# Designing a minibinder for a Chthoniobacter response regulator receiver and SARP domain protein

This site on the Chthoniobacter response regulator receiver and SARP domain protein poses a problem of mixed chemistry. Much of it is helical surface made of small and branched aliphatic side chains, with hydroxyl and acidic groups among and beside them. A binder has to cover the nonpolar area without stranding polar groups away from water. All structures and binding effects here are computed predictions, not experimental findings.

Target sequence: MSTLRILHVDDEVALTTIFQIVLEGSGRYEVREESCGRRALDTAREFRPDLILLDKEINGMNGEEVAAKLQEDPTLRGVPIAFVTGGVTRDEAAAESVPTLPKPVSPSELLRFVDDLLNFNACVGSEAK

Starting binder, 80 residues: MEEAIRLVRELVRLAVANGEEGAIEHLSKILSALYSGDARAAIRHIREFADYVERKIKDPALRRELRRIADRVFRELRRQ

Predicted structure:
């Protein structure tokens, strides 16, 4: 497999469109967008992502509850989950036990965040075994 | 609206590829308006984007290409 798969669950469709373009433009990722929190589990099972990005508010749903449901599913065991969310400061995001990227997000911030989570900048690590 | 969205996605790709992160904010507003079906807002935002391109994009070739695609977005929105 030449690219890693990222599922982005967020009801802000303009944002999911931009994230897809940025991440896929790197050549390292394939992105599936999901705008409905209720479908997140089904879409994750179908897509089998290597990383799931969630907003903490999705169509009025609590994104942390969505994350909990994803983590309980045995087919998704080991898939890292991270939040991309508004309403938090950078200090608050840094204090989170789950990786969290505060909105607004620049393309370069997004790429660094995802690369770090998936150890892609450790092409050094991949080559270093 | 689908062709307009396709063209704006192309603008996003160009802005990202050329490190023009300031352009992304404008393009996001256009996409948001298009996805909500608000053509008048989309026209306002594409005009603001076009003005941004002429004032802030320094590379003449990139500015010309962004202008060309923005003009096509305009034409698509007027056909609706």
């Amino acid at each position: 497999m030449s690219t890693l798969r990222i599922l982005h669950v967020d009801d802000e469709v303009a944002l999911t469109t931009i994230f897809q373009i940025v991440l896929e433009g790197s050549g390292r990722y394939e992105v599936r967008e999901e705008s409905c929190g209720r479908r997140a589990l089904d879409t994750a099972r179908e897509f089998r992502p290597d990383l799931i990005l969630l907003d903490k508010e999705i169509n009025g749903m609590n994104g942390e509850e969505v994350a909990a449901k994803l983590q309980e599913d045995p087919t998704l065991r080991g898939v890292p989950i991270a939040f991309v969310t508004g309403g938090v400061t950078r200090d608050e995001a840094a204090a989170e036990s789950v990786p969290t990227l505060p909105k607004p997000v620049s393309p370069s911030e997004l790429l660094r965040f995802v690369d770090d989570l998936l150890n892609f900048n450790a092409c050094v690590g991949s080559e270093a075994k | 609206m689908e062709e307009a969205i396709r063209l704006v996605r192309e603008l996003v790709r160009l802005a990202v590829a050329n490190g023009e992160e300031g352009a992304i904010e404008h393009l996001s507003k256009i996409l948001s308006a298009l996805y909500s079906g608000d053509a008048r807002a989309a026209i306002r935002h594409i005009r603001e984007f076009a003005d941004y391109v002429e004032r802030k994009i320094k590379d003449p070739a990139l500015r010309r290409e962004l202008r060309r695609i923005a003009d096509r977005v305009f034409r698509e929105l007027r056909r609706q």

Binder helix 1 initially sets R9, V12, R13 and V16 against target T17, Q20, I21 and V22. Helix 2 brings E21 to target P107 and S108, and lays I24, L31 and Y35 along target V13, A14, T17 and I18. Each candidate is built on, and compared with, the best design so far, called the incumbent. Mutations always refer to the binder.

## R13Y and Y35M

R13, on helix 1, rests against target I21. Y35, on helix 2, covers target V13 and A14 and hydrogen-bonds to T17. With both replaced, the modelled interaction gets much weaker, and the starting design stays.

Y13 still meets target I21 and M35 still meets V13 and A14, but methionine has no hydroxyl for T17. That loss may contribute, as may exchanging a flexible, charged side chain for a rigid ring at 13.

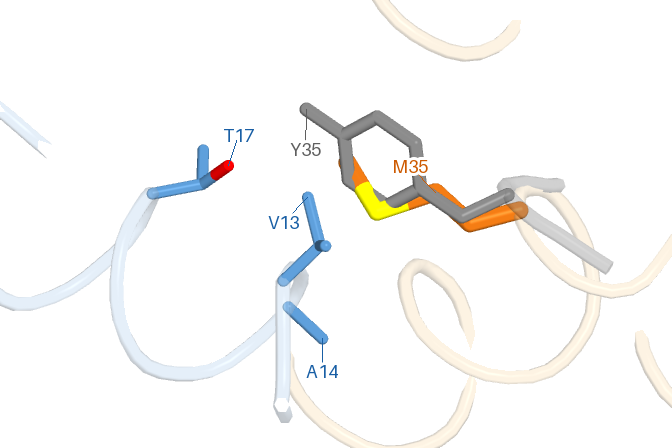
Y35M beside target V13, A14 and T17, with the old side chain in gray, the new one in orange and target residues in blue. The close-ups each come from a single predicted structure, whose polar contacts are dashed; the text goes by what most predictions agree on, which may be fewer bonds.

## R9L and L31S

R9 lies across target T17 and I21 and hydrogen-bonds to Q20, while L31, on helix 2, contacts target A14, T17 and I18. Predicted binding is greatly reduced, and the pair is dropped.

The candidate has no reliable docked position, so new contacts cannot be assigned. Plausibly, serine is too small and polar to replace leucine on a nonpolar patch, and leucine lacks arginine's reach and polar tip.

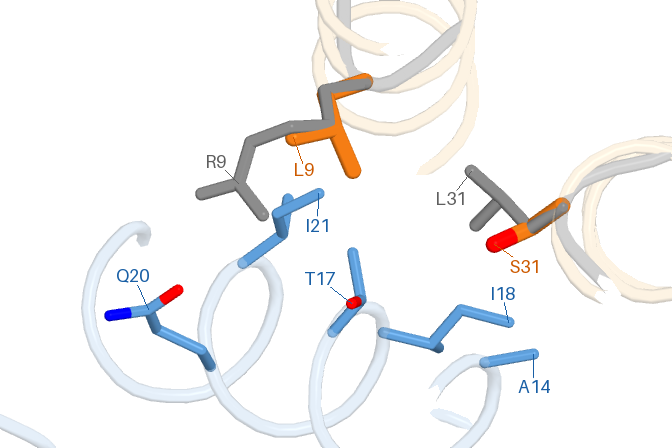
R9L and L31S, overlaid on the earlier design's pose, near target A14, T17, I18, Q20 and I21.

## R9Y and E21L

This candidate changes R9, the partner of target T17, Q20 and I21, along with E21 on helix 2. E21 touches target P107 and hydrogen-bonds to S108, including its backbone. Predicted affinity is far lower, so the incumbent holds.

Again the model cannot place the binder with confidence. Leucine cannot make glutamate's hydrogen bonds, which is one likely cost, although the ring at 9 could also be responsible.

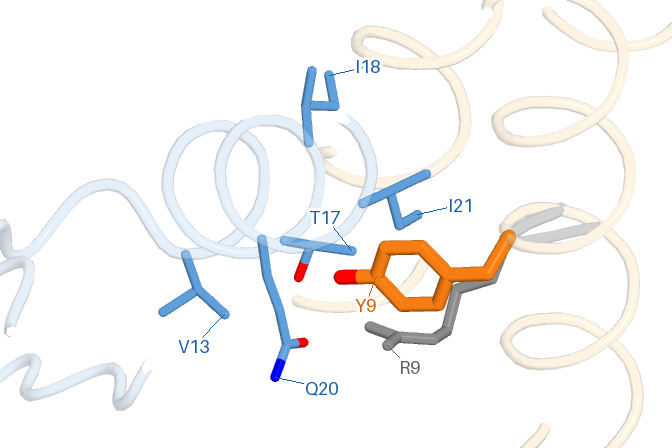
R9Y, superimposed on the earlier design's pose, with target V13, T17, I18, Q20 and I21.

## E21N and L31M

E21 engages target P107 and S108, and L31 sits on target A14, T17 and I18. Swapping both is predicted to be very harmful, and neither mutation is kept.

N21 retains target P107 but loses the bonds to S108. M31 contacts target A14 and I18 but not T17, and binder I24 leaves I18. Although both swaps look conservative, asparagine is shorter than glutamate and uncharged, and methionine is more flexible than leucine, so either could loosen the fit.

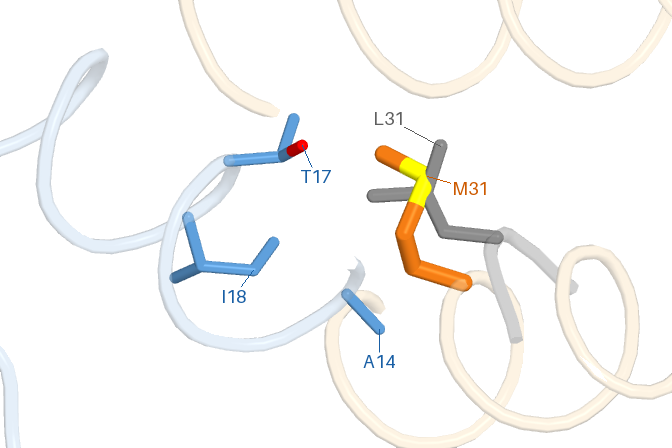
L31M with target A14, T17 and I18.

## L31I and Y35P

These positions are a turn apart on helix 2, with L31 on target A14, T17 and I18, and Y35 on target V13, A14 and T17. The modelled interaction gets far weaker, leaving the starting design in place.

I31 shifts toward target V13 and off I18, P35 touches only V13, and binder R9 loses target I21. Proline has no backbone NH for helical hydrogen bonding, and isoleucine branches closer to the backbone than leucine. Together they may change how the helix sits.

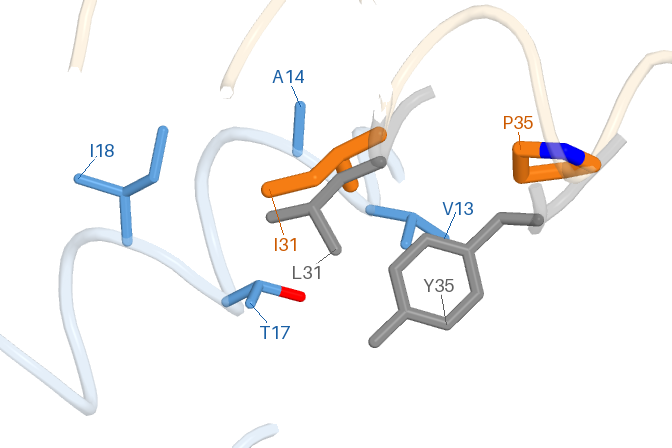
L31I and Y35P facing target V13, A14, T17 and I18.

## R9K and S28H

R9 contacts target T17, I21 and Q20, whereas S28, in the middle of helix 2, only grazes target A14 and I18. Predicted binding is improved, and this candidate becomes the incumbent.

H28 fits against target A14 and I18 and adds a hydrogen bond to target E12. K9 keeps target T17 and I21 but gives up Q20. Histidine probably helps by filling space that serine leaves open while offering a polar partner to the acid, though the two mutations are not tested separately.

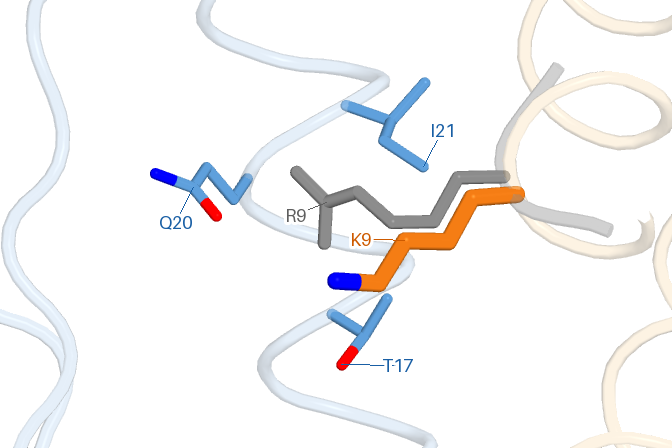
R9K alongside target T17, Q20 and I21.

## K29R and V53A

Neither K29 on helix 2 nor V53 on helix 3 has a persistent contact with the target. Predicted binding is essentially unchanged, and the incumbent stays.

R29 and A53 also remain clear of the target. The first conserves charge and the second trims a side chain outside the interface, apparently without disturbing the binding face.

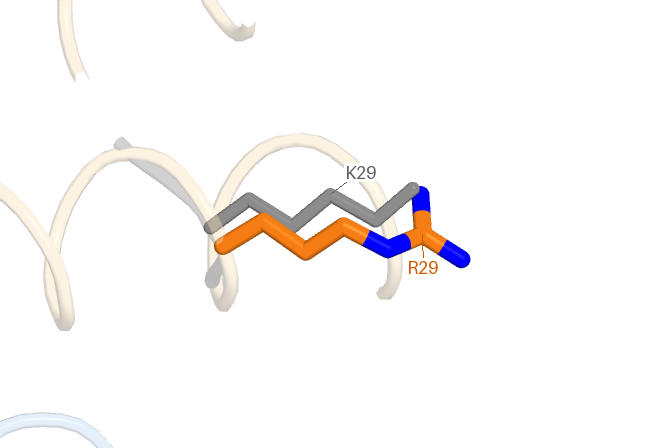
K29R, with no target residue near enough to draw.

## K9R and E21V

K9, against target T17 and I21, reverts to arginine, and valine replaces E21, the partner of target P107 and S108. Predicted affinity is lower, so the pair is set aside.

R9 meets target T17 and I21 without recovering the bond to Q20. V21 makes no lasting contact, and binder I24 loses target I18. Since position 9 keeps its contacts, the likelier cost is the short, nonpolar valine, though the reversion may contribute.

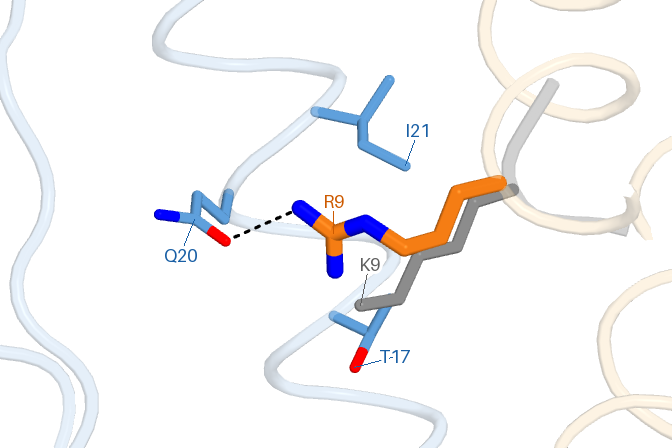
K9R next to target T17, Q20 and I21.

## A41R and R67L

A41 on helix 3 and R67 on helix 4 both lie outside the interface. The pair is predicted to be harmless but offers no gain, and it is not carried forward.

Neither new side chain engages the target. Adding a charge at one position and removing one at the other leaves the net charge the same, which may also limit any effect.

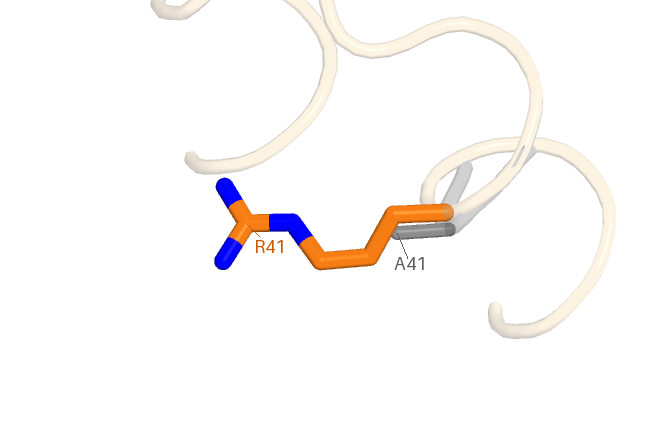
A41R, with no target residue within drawing range.

## H28W and L31M

H28 hydrogen-bonds to target E12 and contacts A14 and I18, and L31 adjoins it on target A14, T17 and I18. Here the modelled interaction gets much weaker, and the incumbent holds.

W28 keeps the bond to target E12 and the contact with I18, but trades A14 for L15. M31 retains only target A14, and binder I24 loses I18. The larger ring may push its neighbors off the surface. However, L31M also appears in an earlier candidate with a large predicted loss, so tryptophan cannot be singled out.

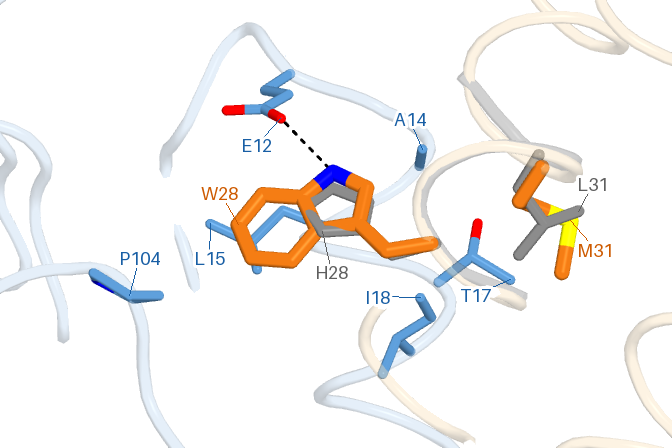
H28W and L31M among target E12, A14, L15, T17, I18 and P104.

## K9S and V12M

On helix 1, K9 spans target T17 and I21, and V12 also touches target I21. Predicted binding is sharply reduced, so both mutations are discarded.

S9 only brushes its former partners, while M12 extends to target I18 as well as I21. Farther away, binder E21 loses its bonds to target S108, and I24 loses I18. Shortening one side chain and lengthening its neighbor may tilt the binder, so that a local gain costs contacts elsewhere.

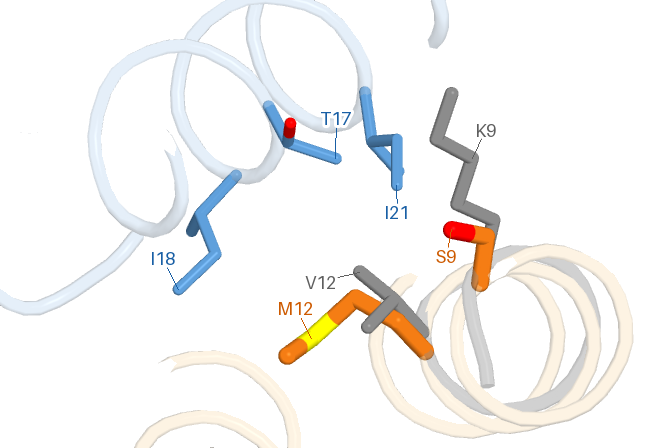
V12M and K9S against target T17, I18 and I21.

## E2A and A4P

E2 and A4 sit at the start of helix 1 and have no sustained target contact. The modelled interaction gets stronger, and this candidate takes over as the incumbent.

A2 and P4 do not engage the target either, so their contacts do not explain the gain. Proline is often accommodated in a helix's first turn, and removing an acid might suit an acidic target, but both ideas are speculative.

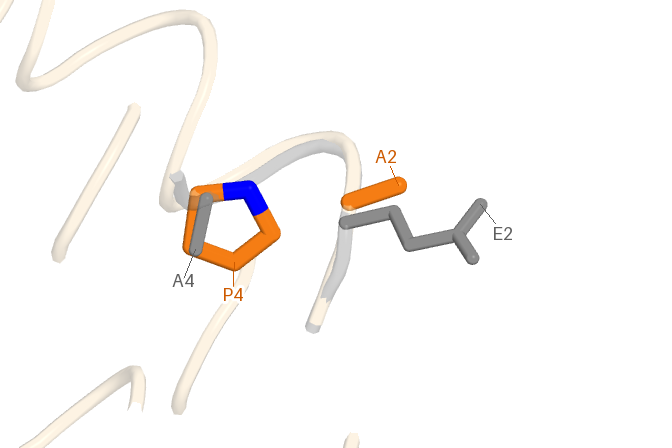
E2A and A4P, with no target residue close enough to show.

## E21S and Y35Q

In the current incumbent, E21 touches target P107 and hydrogen-bonds to both S106 and S108. Y35 covers target V13 and A14 and bonds to T17. Predicted affinity is much lower for the candidate, which is dropped.

S21 merely skims target S106 and P107, and binder I24 loses target I18. Q35 keeps target V13 and A14 and exchanges the T17 bond for one to the A14 backbone. With position 35 still engaged, the loss of glutamate's reach and charge seems the likelier cause.

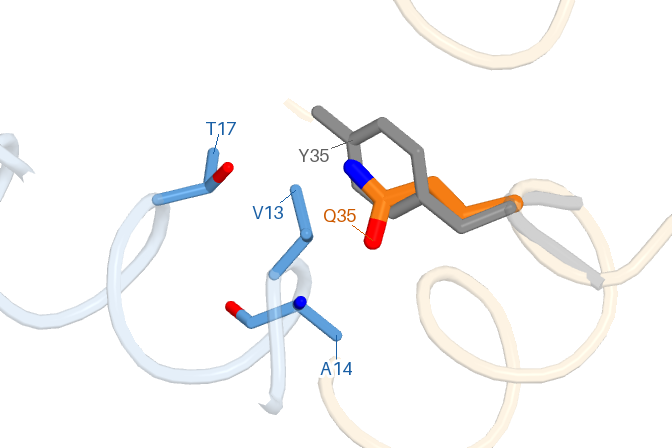
Y35Q near target V13, A14 and T17.

## S32H and Y35I

S32, on helix 2, lightly touches target E12 and A14, and Y35 contacts target V13, A14 and T17. Predicted binding is about the same, so the incumbent remains.

H32 is as marginal as serine. I35 keeps target V13 and A14 without the T17 bond, and binder I24 loses target I18. Neither lost contact appears essential in this setting. This suggests that nonpolar cover at 35 can suffice, and that the missing bond alone may not explain the earlier R13Y and Y35M result.

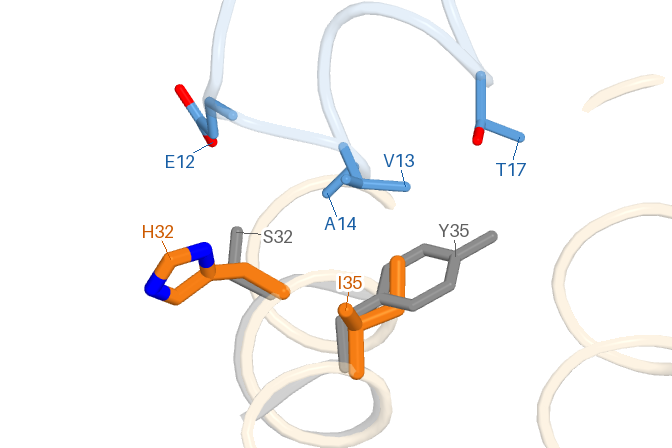
Y35I and S32H beside target E12, V13, A14 and T17.

## E21K and Y35F

This candidate reverses the charge of E21, which engages target S106, P107 and S108. It also removes the hydroxyl from Y35, which meets target V13, A14 and T17. The pair is predicted to be harmful and is not kept.

K21 only grazes target S108. F35 still covers target V13 and A14, and binder I24 loses target I18. Those last two changes resemble the previous candidate, which points toward lysine: it cannot accept hydrogen bonds as a carboxylate does.

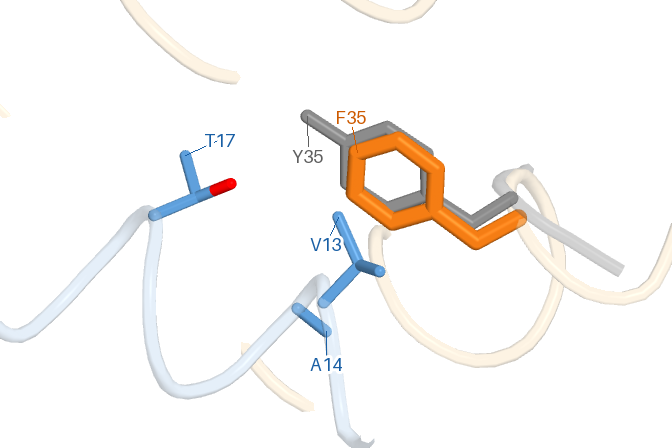
Y35F with target V13, A14 and T17.

## V12I and R13K

V12 and R13 both lean on target I21 from helix 1. The modelled interaction hardly changes, and the incumbent stays.

I12 and K13 both keep that contact, although binder I24 and L31 lose target I18. The swaps are probably tolerated because they preserve a branched aliphatic group at 12 and a long, positively charged side chain at 13.

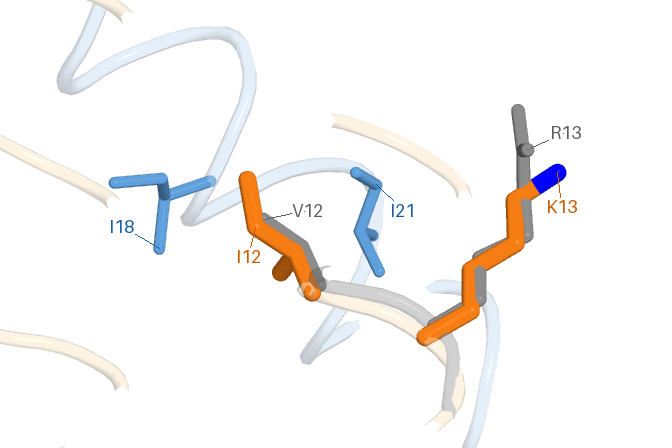
V12I and R13K by target I18 and I21.

## V12W and H28V

V12 touches target I21, while H28 contacts target A14 and I18 and bonds to target E12. With these mutations, predicted affinity is far lower, and the incumbent is retained.

No dependable binding geometry emerges. Tryptophan may be too bulky for the space at 12, and valine cannot hydrogen-bond to the target's acid. Either or both could be responsible.

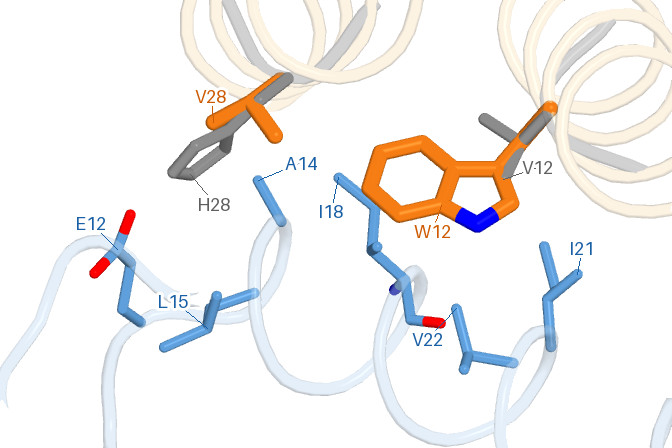
H28V and V12W, placed on the earlier design's pose, with target E12, A14, L15, I18, I21 and V22.

## The resulting design

The best design overall carries E2A, A4P, R9K and S28H. Its predicted binding is greatly improved over the start, and its interface is modelled with confidence.

Final sequence: MAEPIRLVKELVRLAVANGEEGAIEHLHKILSALYSGDARAAIRHIREFADYVERKIKDPALRRELRRIADRVFRELRRQ

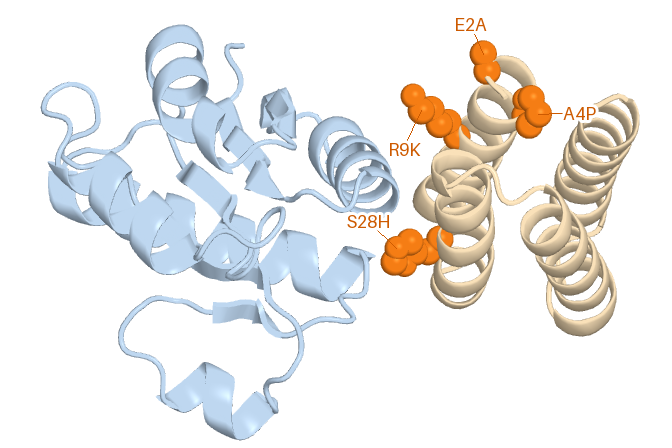
The final complex, with the target in pale blue, the binder in pale orange and side chains that differ from the start as orange spheres.

## What this target wants from a binder

Because the mutations come in pairs, preferences at single positions are inferences. On binder helix 2, the predictions favor glutamate at 21 for hydrogen bonds to target S106 and S108, and histidine at 28 to cover target A14 and I18 while bonding to E12. They also favor leucine at 31 over target A14 and I18. Every candidate that replaces E21, H28 or L31 has lower predicted affinity. Position 35 appears to need nonpolar bulk over target V13 and A14, supplied by tyrosine or, alongside H32, isoleucine.

On binder helix 1, the predictions favor long, basic side chains at 9 and 13 and valine or isoleucine at 12, all gathered around target I21. Binder V16 on target V22 and binder I24 on target I18 and P107 complete the interface, but neither is varied. The A2 and P4 pair is favored despite lying outside it.

The models argue against short or uncharged replacements and charge reversal at 21, serine at 9 or 31, methionine or tryptophan at 12, aromatic rings at 9, 13 or in enlarged form at 28, and proline at 35. They favor medium-sized side chains over the target's aliphatic patch, with hydrogen-bonding groups that reach the polar residues at its edges.